The target was Hcp from Alphaproteobacteria, the protein whose stacked rings form the tube of the type VI secretion system.

Target sequence: MAVDMFLEIKECPGESTKKGHEGQIDITSFSFGAVQSGSFARGGAGGGAGKAEFQDISVVKEVDKSSPKLFQACAAGTHFGKATIYVRKAGDKPLEYYKVELSDLIVSSVQNSGSAGGDAVMESITFNTAKINFTYVEQDAKGGAGKTVTAGYDVRAGEKV

Starting binder, an 83-residue helical minibinder: SELRRIAREFERAIERGDFREAQRLARAFERAALREVRGEERRRLRLVFHFYFSLIARASPSQQRQALQQLLGHMRQFIFFQQ

Structure prediction before any mutation:
């Protein structure tokens, strides 16, 4: 299944030409993770839940006009109010079925890697965020937007949103 | 599934600091995942993995751990979107 993925940070415009996302950042992949760091005794008994540890949101993208601003933001510790990741099915009438909203964030790392021989110059950007909200849209029987499921977590407060 | 099994083994290798084994498992994951995708998804998968392999090749052990943990996240998201 082909999808398009976009990152929107108003302060860091990208180069997307895709309808509905013009000027946003085209991204290749993203990830988010939380790890429950509880200890498990070998043998299953006596294990306990630890505290959840949240990994920074990781984005892999080709270098574009957003890259210098993202690097500068990382170096300066610039605080952004909002960043949004959109995932949609490609096609003539694409469905945006997954959205990740980050509130109160910094760029925690920028790493570039490229090679001679025609490969795109790629970079990884990570974000540390105070709040994260996920939206998933089910596909209905006709391939359109169905029911929506939303969940969020305030990482700074350590509670559900 | 095969991808979920490899990702779990990859995570365990990172946890015990066996970054050589983690890299072997990452290559195994890529090979298995490439059988599940075509076209643009295949190209994106190759770009992500080759980026991380290039990064790890020049990294200190602490930088390797960080890169491998990021890659694990991307593996899990790939599995999630394959459903």
């Amino acid at each position: 299944m082909a999808v398009d993925m976009f990152l929107e940070i108003k302060e860091c415009p990208g180069e997307s030409t895709k309808k509905g996302h013009e000027g946003q950042i085209d991204i290749t992949s993203f990830s988010f993770g939380a790890v429950q760091s509880g200890s498990f005794a070998r043998g299953g008994a006596g294990g306990g839940a630890g505290k959840a540890e949240f990994q920074d949101i990781s984005v892999v993208k080709e270098v574009d006009k957003s890259s210098p601003k993202l690097f500068q933001a990382c170096a300066a510790g610039t605080h952004f109010g909002k960043a949004t990741i959109y995932v949609r099915k490609a096609g003539d009438k694409p469905l945006e079925y997954y959205k990740v909203e980050l509130s109160d964030l910094i760029v925690s790392s920028v790493q570039n890697s490229g090679s001679a021989g025609g490969d795109a110059v790629m970079e990884s950007i990570t974000f540390n965020t105070a709040k994260i909200n996920f939206t998933y849209v089910e596909q209905d029987a006709k391939g359109g937007a169905g029911k929506t499921v939303t969940a969020g977590y305030d990482v700074r407060a350590g509670e559900k949103v | 599934s095969e991808l979920r099994r490899i990702a779990r083994e990859f995570e365990r290798a990172i946890e015990r600091g066996d970054f050589r084994e983690a890299q072997r498992l990452a290559r195994a994951f890529e090979r298995a995942a490439l059988r599940e995708v075509r076209g643009e998804e295949r190209r994106r998968l190759r770009l992500v993995f080759h980026f991380y392999f290039s990064l790890i090749a020049r990294a200190s052990p602490s930088q390797q751990r960080q890169a491998l943990q990021q890659l694990l996240g991307h593996m899990r998201q790939f599995i999630f979107f394959q459903q």

The site lay mostly on the target's β-strands, where small polar residues (S29, S31, S58, S113, S124) sat among hydrophobic ones (F30, V60, M122), with acidic D4 and E62 nearby. The binder met this surface with helices 3 and 4. All structures and outcomes described here were predicted by computation and have not been verified by measurement.

## Candidate 1

Under Y52G/S54H, the predicted interface became far weaker than that of the starting design. In helix 3, Y52 had rested on target V60, while S54 had only grazed target S113. The variant could not be placed on the target with confidence. Glycine removes side-chain packing and can destabilize a helix, a plausible cause, although the two changes were not separated.

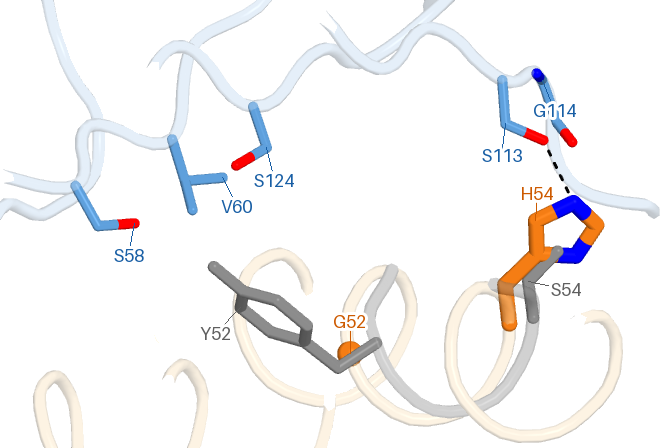
Y52G/S54H near target S58, V60 and S113, with old side chains in gray, new ones in orange and target residues in blue. Only one of the repeated predictions is pictured each time, with dashes for its possible hydrogen bonds; a bond that most other predictions lack is treated as absent in the text.

## Candidate 2

The effect of Y52F on predicted binding was about neutral, and the starting design remained the current lead. Phenylalanine lay against target V60 as tyrosine had, and binder Q70 gained a hydrogen bond to target S58. In this background, the ring appeared sufficient without its hydroxyl.

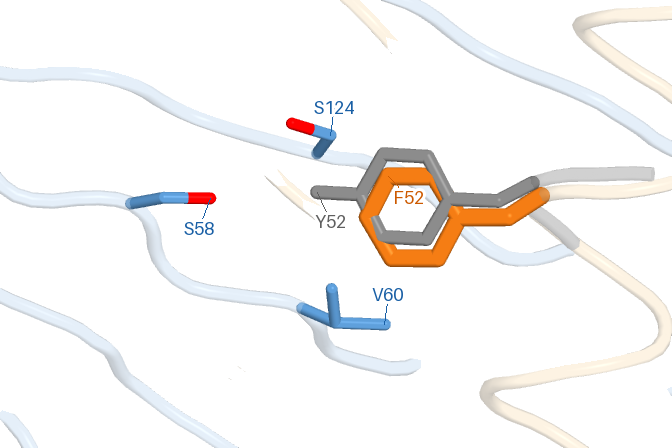
Y52F beside target S58, V60 and S124.

## Candidate 3

Predicted affinity for the E41F/H74Y variant went down. H74, in helix 4, had hydrogen-bonded to target S29 and S58 and nestled against F30, S31 and V60, whereas tyrosine only packed against S29. In helix 3, F41 exchanged a hydrogen bond to the target's M1 backbone for packing with V3 and A90. The loss of the histidine network was a likely cost, though either change could have contributed.

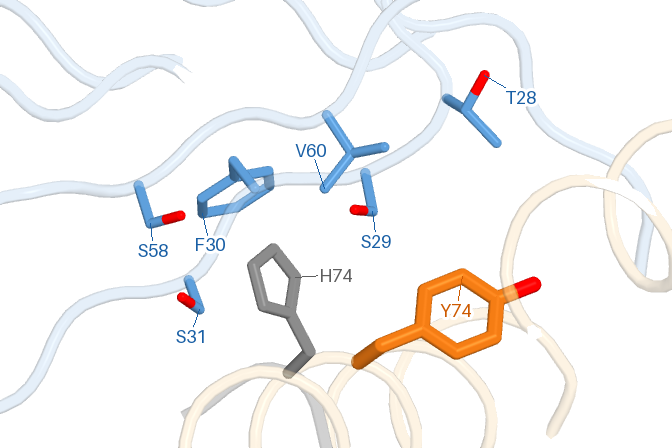
H74Y with target S29, F30, S31, S58 and V60.

## Candidate 4

F51H left the binder's modelled hold on the target tighter. In helix 3, phenylalanine had covered target S113, M122, E123 and S124. Histidine kept that packing, reached N112, and hydrogen-bonded to S113 and to both the side chain and backbone of S124. A ring with polar nitrogens seemed to suit this serine-rich patch, even though binder Q70 and E41 lost their hydrogen bonds to target S124 and M1, respectively. F51H was carried forward in the current lead.

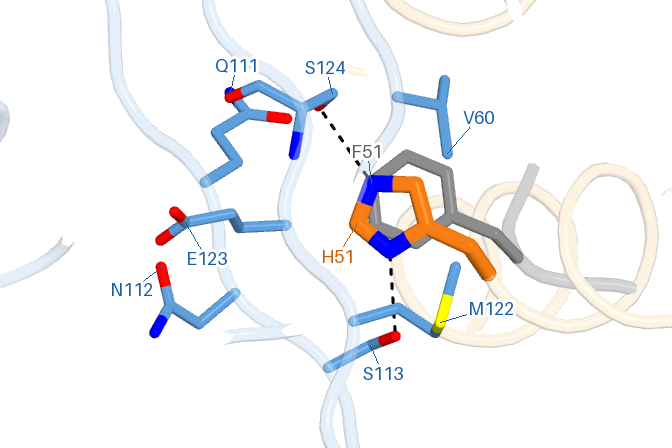
F51H among target N112, S113, M122, E123 and S124.

## Candidate 5

With L55E, the computed interface became weaker than the current lead's. This helix 3 position still met target Q111, but binder H51 lost its packing against target N112 and S113. A new hydrogen bond from binder R58 to the N112 backbone did not compensate. The carboxylate may have been costly to place at the interface without a charged partner.

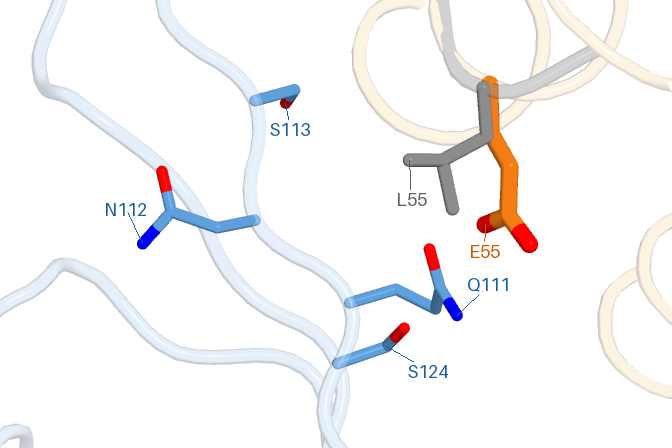
L55E near target Q111, N112 and S113.

## Candidate 6

R44W had a detrimental effect on predicted binding. From helix 3, arginine had formed a salt bridge with target D4 and a hydrogen bond to the V3 backbone. Tryptophan retained only the packing against T28. Those polar links apparently mattered more than relief from the like charge of nearby target K18.

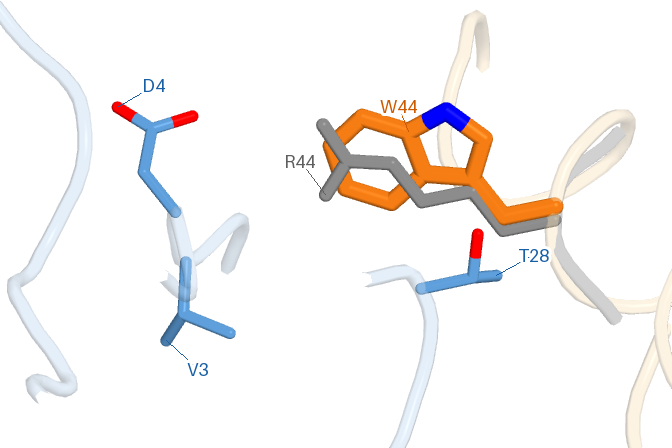
R44W with target V3, D4 and T28.

## Candidate 7

Expected affinity fell for the L47W variant. Tryptophan preserved this helix 3 position's contact with target M122 but also pressed against E62, and the salt bridge between binder R43 and E62 disappeared. The larger ring probably crowded out that ion pair.

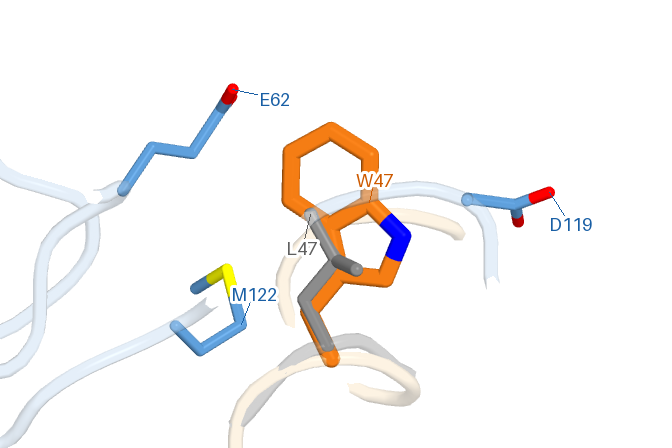
L47W beside target E62, D119 and M122.

## Candidate 8

H74Y/F81M left the predicted hold far looser than the current lead's. Y74 again kept only packing with target S29. Farther along helix 4, F81 had sat among target M5, F30, V87, Y97 and Y98, while methionine touched V3 instead. Binder R44 also lost its salt bridge to target D4. Tyrosine looked too long for the histidine's place, but its share of the decline was not isolated.

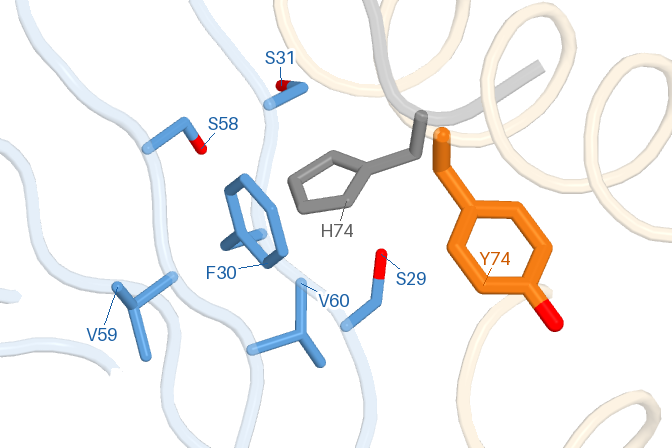
H74Y against target S29, F30, S31, S58, V59 and V60.

## Candidate 9

Under H51Y/F81W, the modelled interface became much weaker. Y51 still hydrogen-bonded to target S124 and added a bond to the Q111 backbone, but lost S113. W81 kept most of the earlier hydrophobic contacts. Elsewhere, binder Y52 lost the hydrogen bond it made to target S58 in the current lead, and L55 came away from target Q111. The two larger rings may have disturbed the seating of their neighbors.

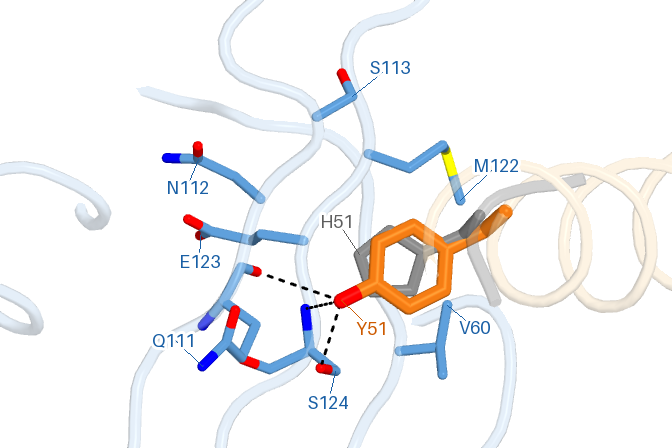
H51Y with target Q111, N112, S113, M122 and S124.

## Candidate 10

The effect of R43Y/Y52M on computed binding was strongly detrimental. In helix 3, Y43 gave up the salt bridge to target E62 and only skimmed loop residues D119 and A120. M52 lost the hydrogen bond to target S58 and scarcely reached V60. Each change removed an interaction, so both were plausible causes.

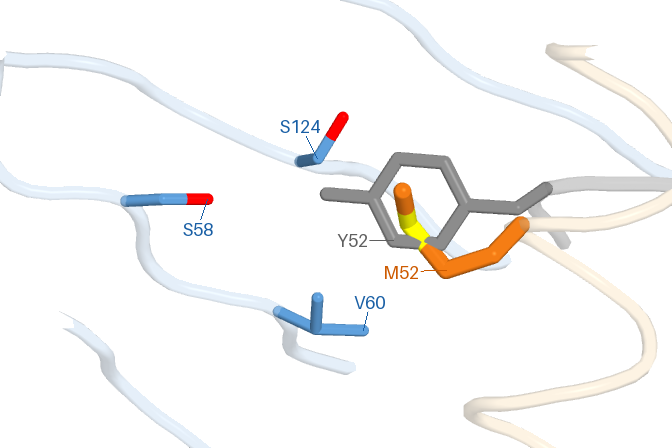
Y52M near target S58, V60 and S124.

## Candidate 11

Predicted affinity for the Y52L variant dropped sharply. Leucine made little contact with target V60 and could not hydrogen-bond to S58, and binder R44 lost its salt bridge to target D4. Given the earlier tolerance of phenylalanine, this suggested that the position needed the reach and flat face of an aromatic ring more than hydrophobicity alone.

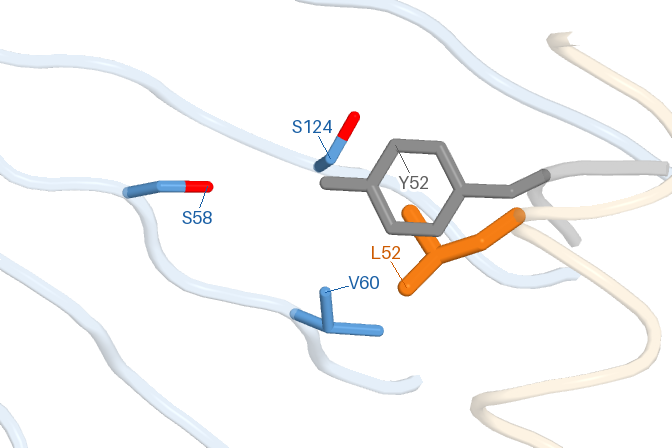
Y52L beside target S58, V60 and S124.

## Candidate 12

H74Q loosened the binder's modelled hold. Glutamine hydrogen-bonded to target S29 and S31, but lost the bond to S58 and the histidine's broad packing, which included F30, V59 and V60. Polarity alone seemed insufficient here, as a compact ring could both bond to the serines and lie against the strands.

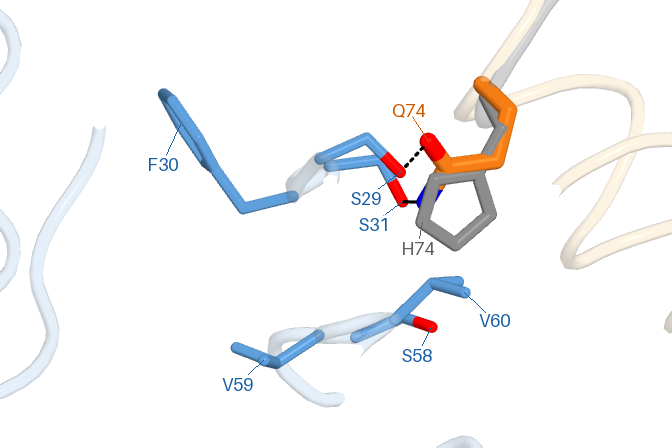
H74Q among target S29, F30, S31, S58 and V60.

## Candidate 13

Under Q70E/F81L, the predicted interface became stronger, and both helix 4 changes entered the current lead. E70, like the glutamine before it, only brushed target S31, S58, S124 and T126. L81 made glancing contact with target M5, V87 and Y97, where phenylalanine had packed closely. The contacts did not explain the gain, and neither change was tested alone.

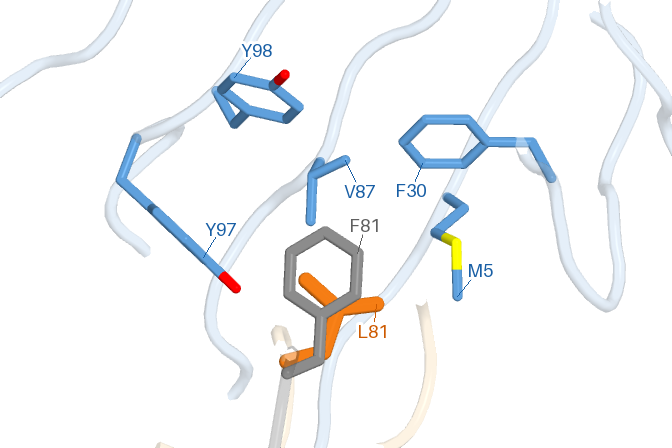
F81L near target M5, F30, V87, Y97 and Y98.

## Candidate 14

The effect of I6L/Q77M on predicted binding was favorable, and both changes were kept. Position 6, in helix 1, had no lasting contact with the target before or after. In helix 4, Q77 had leaned on target F30, and methionine extended that contact to F32. A flexible nonpolar chain plausibly suited these aromatic residues, although an effect of I6L on the binder's fold could not be excluded.

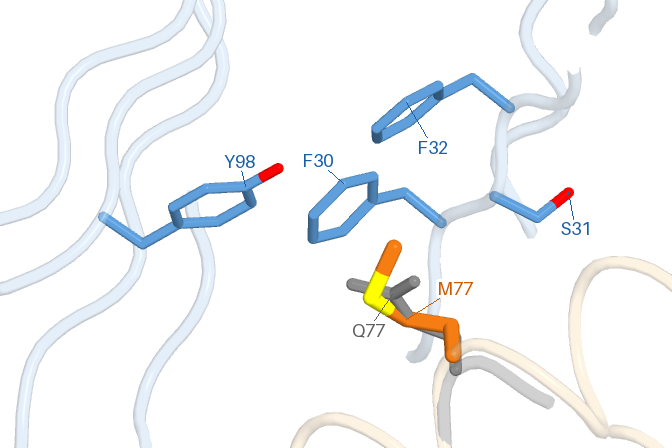
Q77M with target F30, S31, F32 and Y98.

## Candidate 15

Computed affinity for the E41D/Y52M variant went down. D41 shifted from target A2 to M1, hydrogen-bonding to its backbone, while binder R44 lost its polar links to target V3 and D4. M52 again gave up the bond to target S58 and most of the contact with V60. This fit a need for a ring at position 52, without ruling out a cost from E41D.

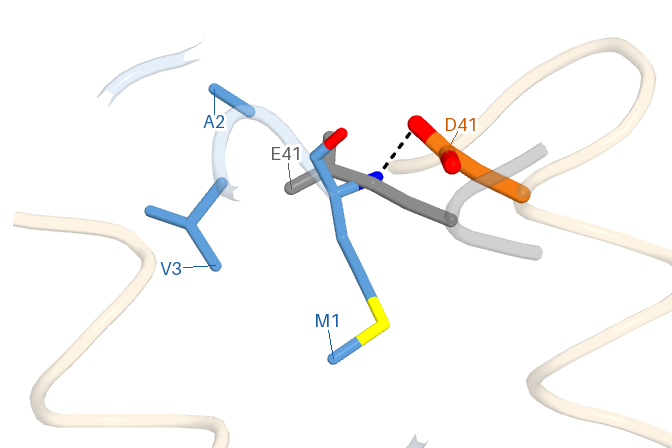
E41D beside target M1, A2 and V3.

## Candidate 16

Q66R/A67L left the predicted hold about as it was, and the current lead stayed unchanged. Neither helix 4 position had engaged the target consistently. Afterward, R66 just reached target Q111 and L67 still had no regular partner. Binder E70 lost a hydrogen bond to target S58 that it had acquired in the current lead, with little apparent net effect.

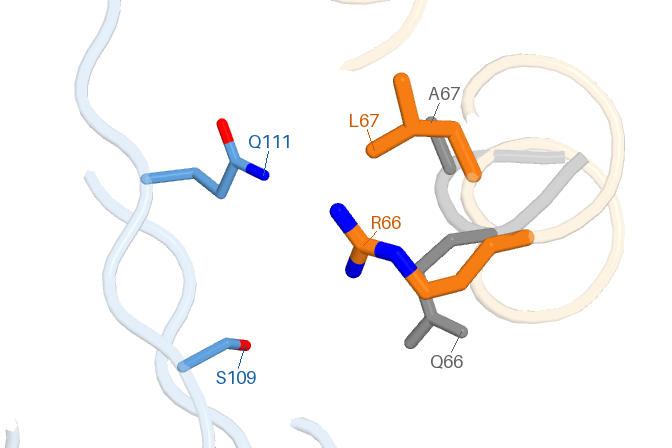
Q66R/A67L near target S109 and Q111.

## Candidate 17

With G73S/F80Y, the modelled interface became weaker. In helix 4, S73 gained a hydrogen bond to target S31, but Y80 only grazed target Y98 and Y136, whereas phenylalanine had rested against Y98. The lost aromatic packing may have outweighed the new bond, though the two changes could not be judged separately.

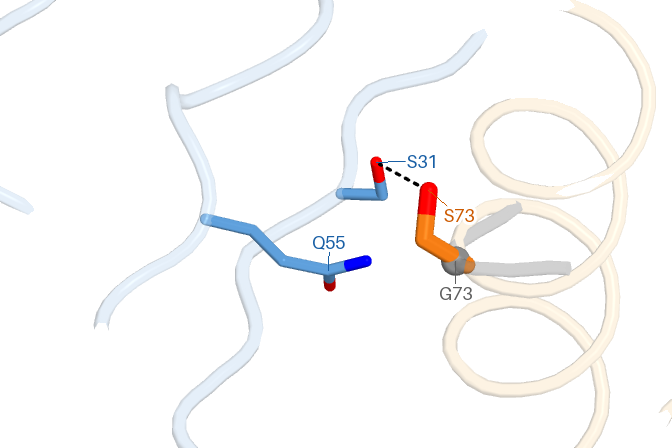
G73S with target S31 and Q55.

## The final design

Candidate 14 was the best overall. It carried I6L/F51H/Q70E/Q77M/F81L, had a confidently modelled interface, and was predicted to bind far better than the starting design.

Final sequence: SELRRLAREFERAIERGDFREAQRLARAFERAALREVRGEERRRLRLVFHHYFSLIARASPSQQRQALQELLGHMRMFIFLQQ

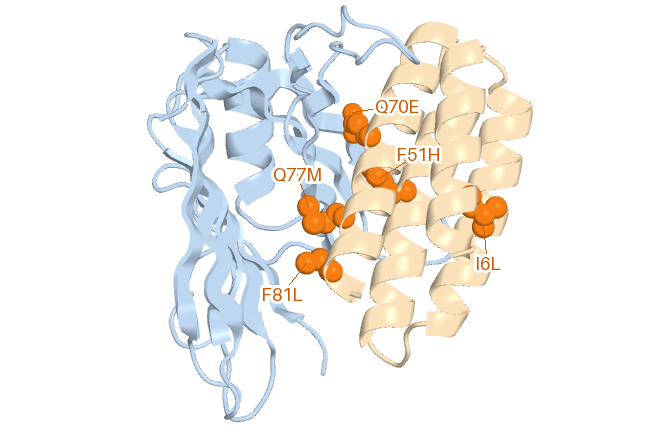
The final complex, with the target in pale blue, the binder in pale orange and side chains that differ from the start as orange spheres.

The predictions favored compact polar rings over the target's serine-rich strands: binder H51 against target S113 and S124, and binder H74 against target S29 and S58. F51H was the only improvement traced to a single change. Binder position 52 was best served by an aromatic ring over target V60, with tyrosine and phenylalanine comparable where tested.

Around this center, the predictions favored keeping binder R43 and R44 paired with target E62 and D4, and moderate nonpolar side chains at binder L47, V48 and L55 against target M122, V60 and Q111, respectively. The best design also placed M77 against target F30 and F32 and kept F80 against target Y98, although the evidence for these, as for L6, E70 and L81, came only from paired changes.

The predictions argued against a nonaromatic residue at binder position 52, tryptophan at 44 or 47, glutamate at 55 and glutamine at 74. Tyrosine at 51 or 74 appeared only in pairs, all of which fared worse. Added bulk or an extra hydrogen bond was generally not favored when it came at the expense of the histidine networks or salt bridges.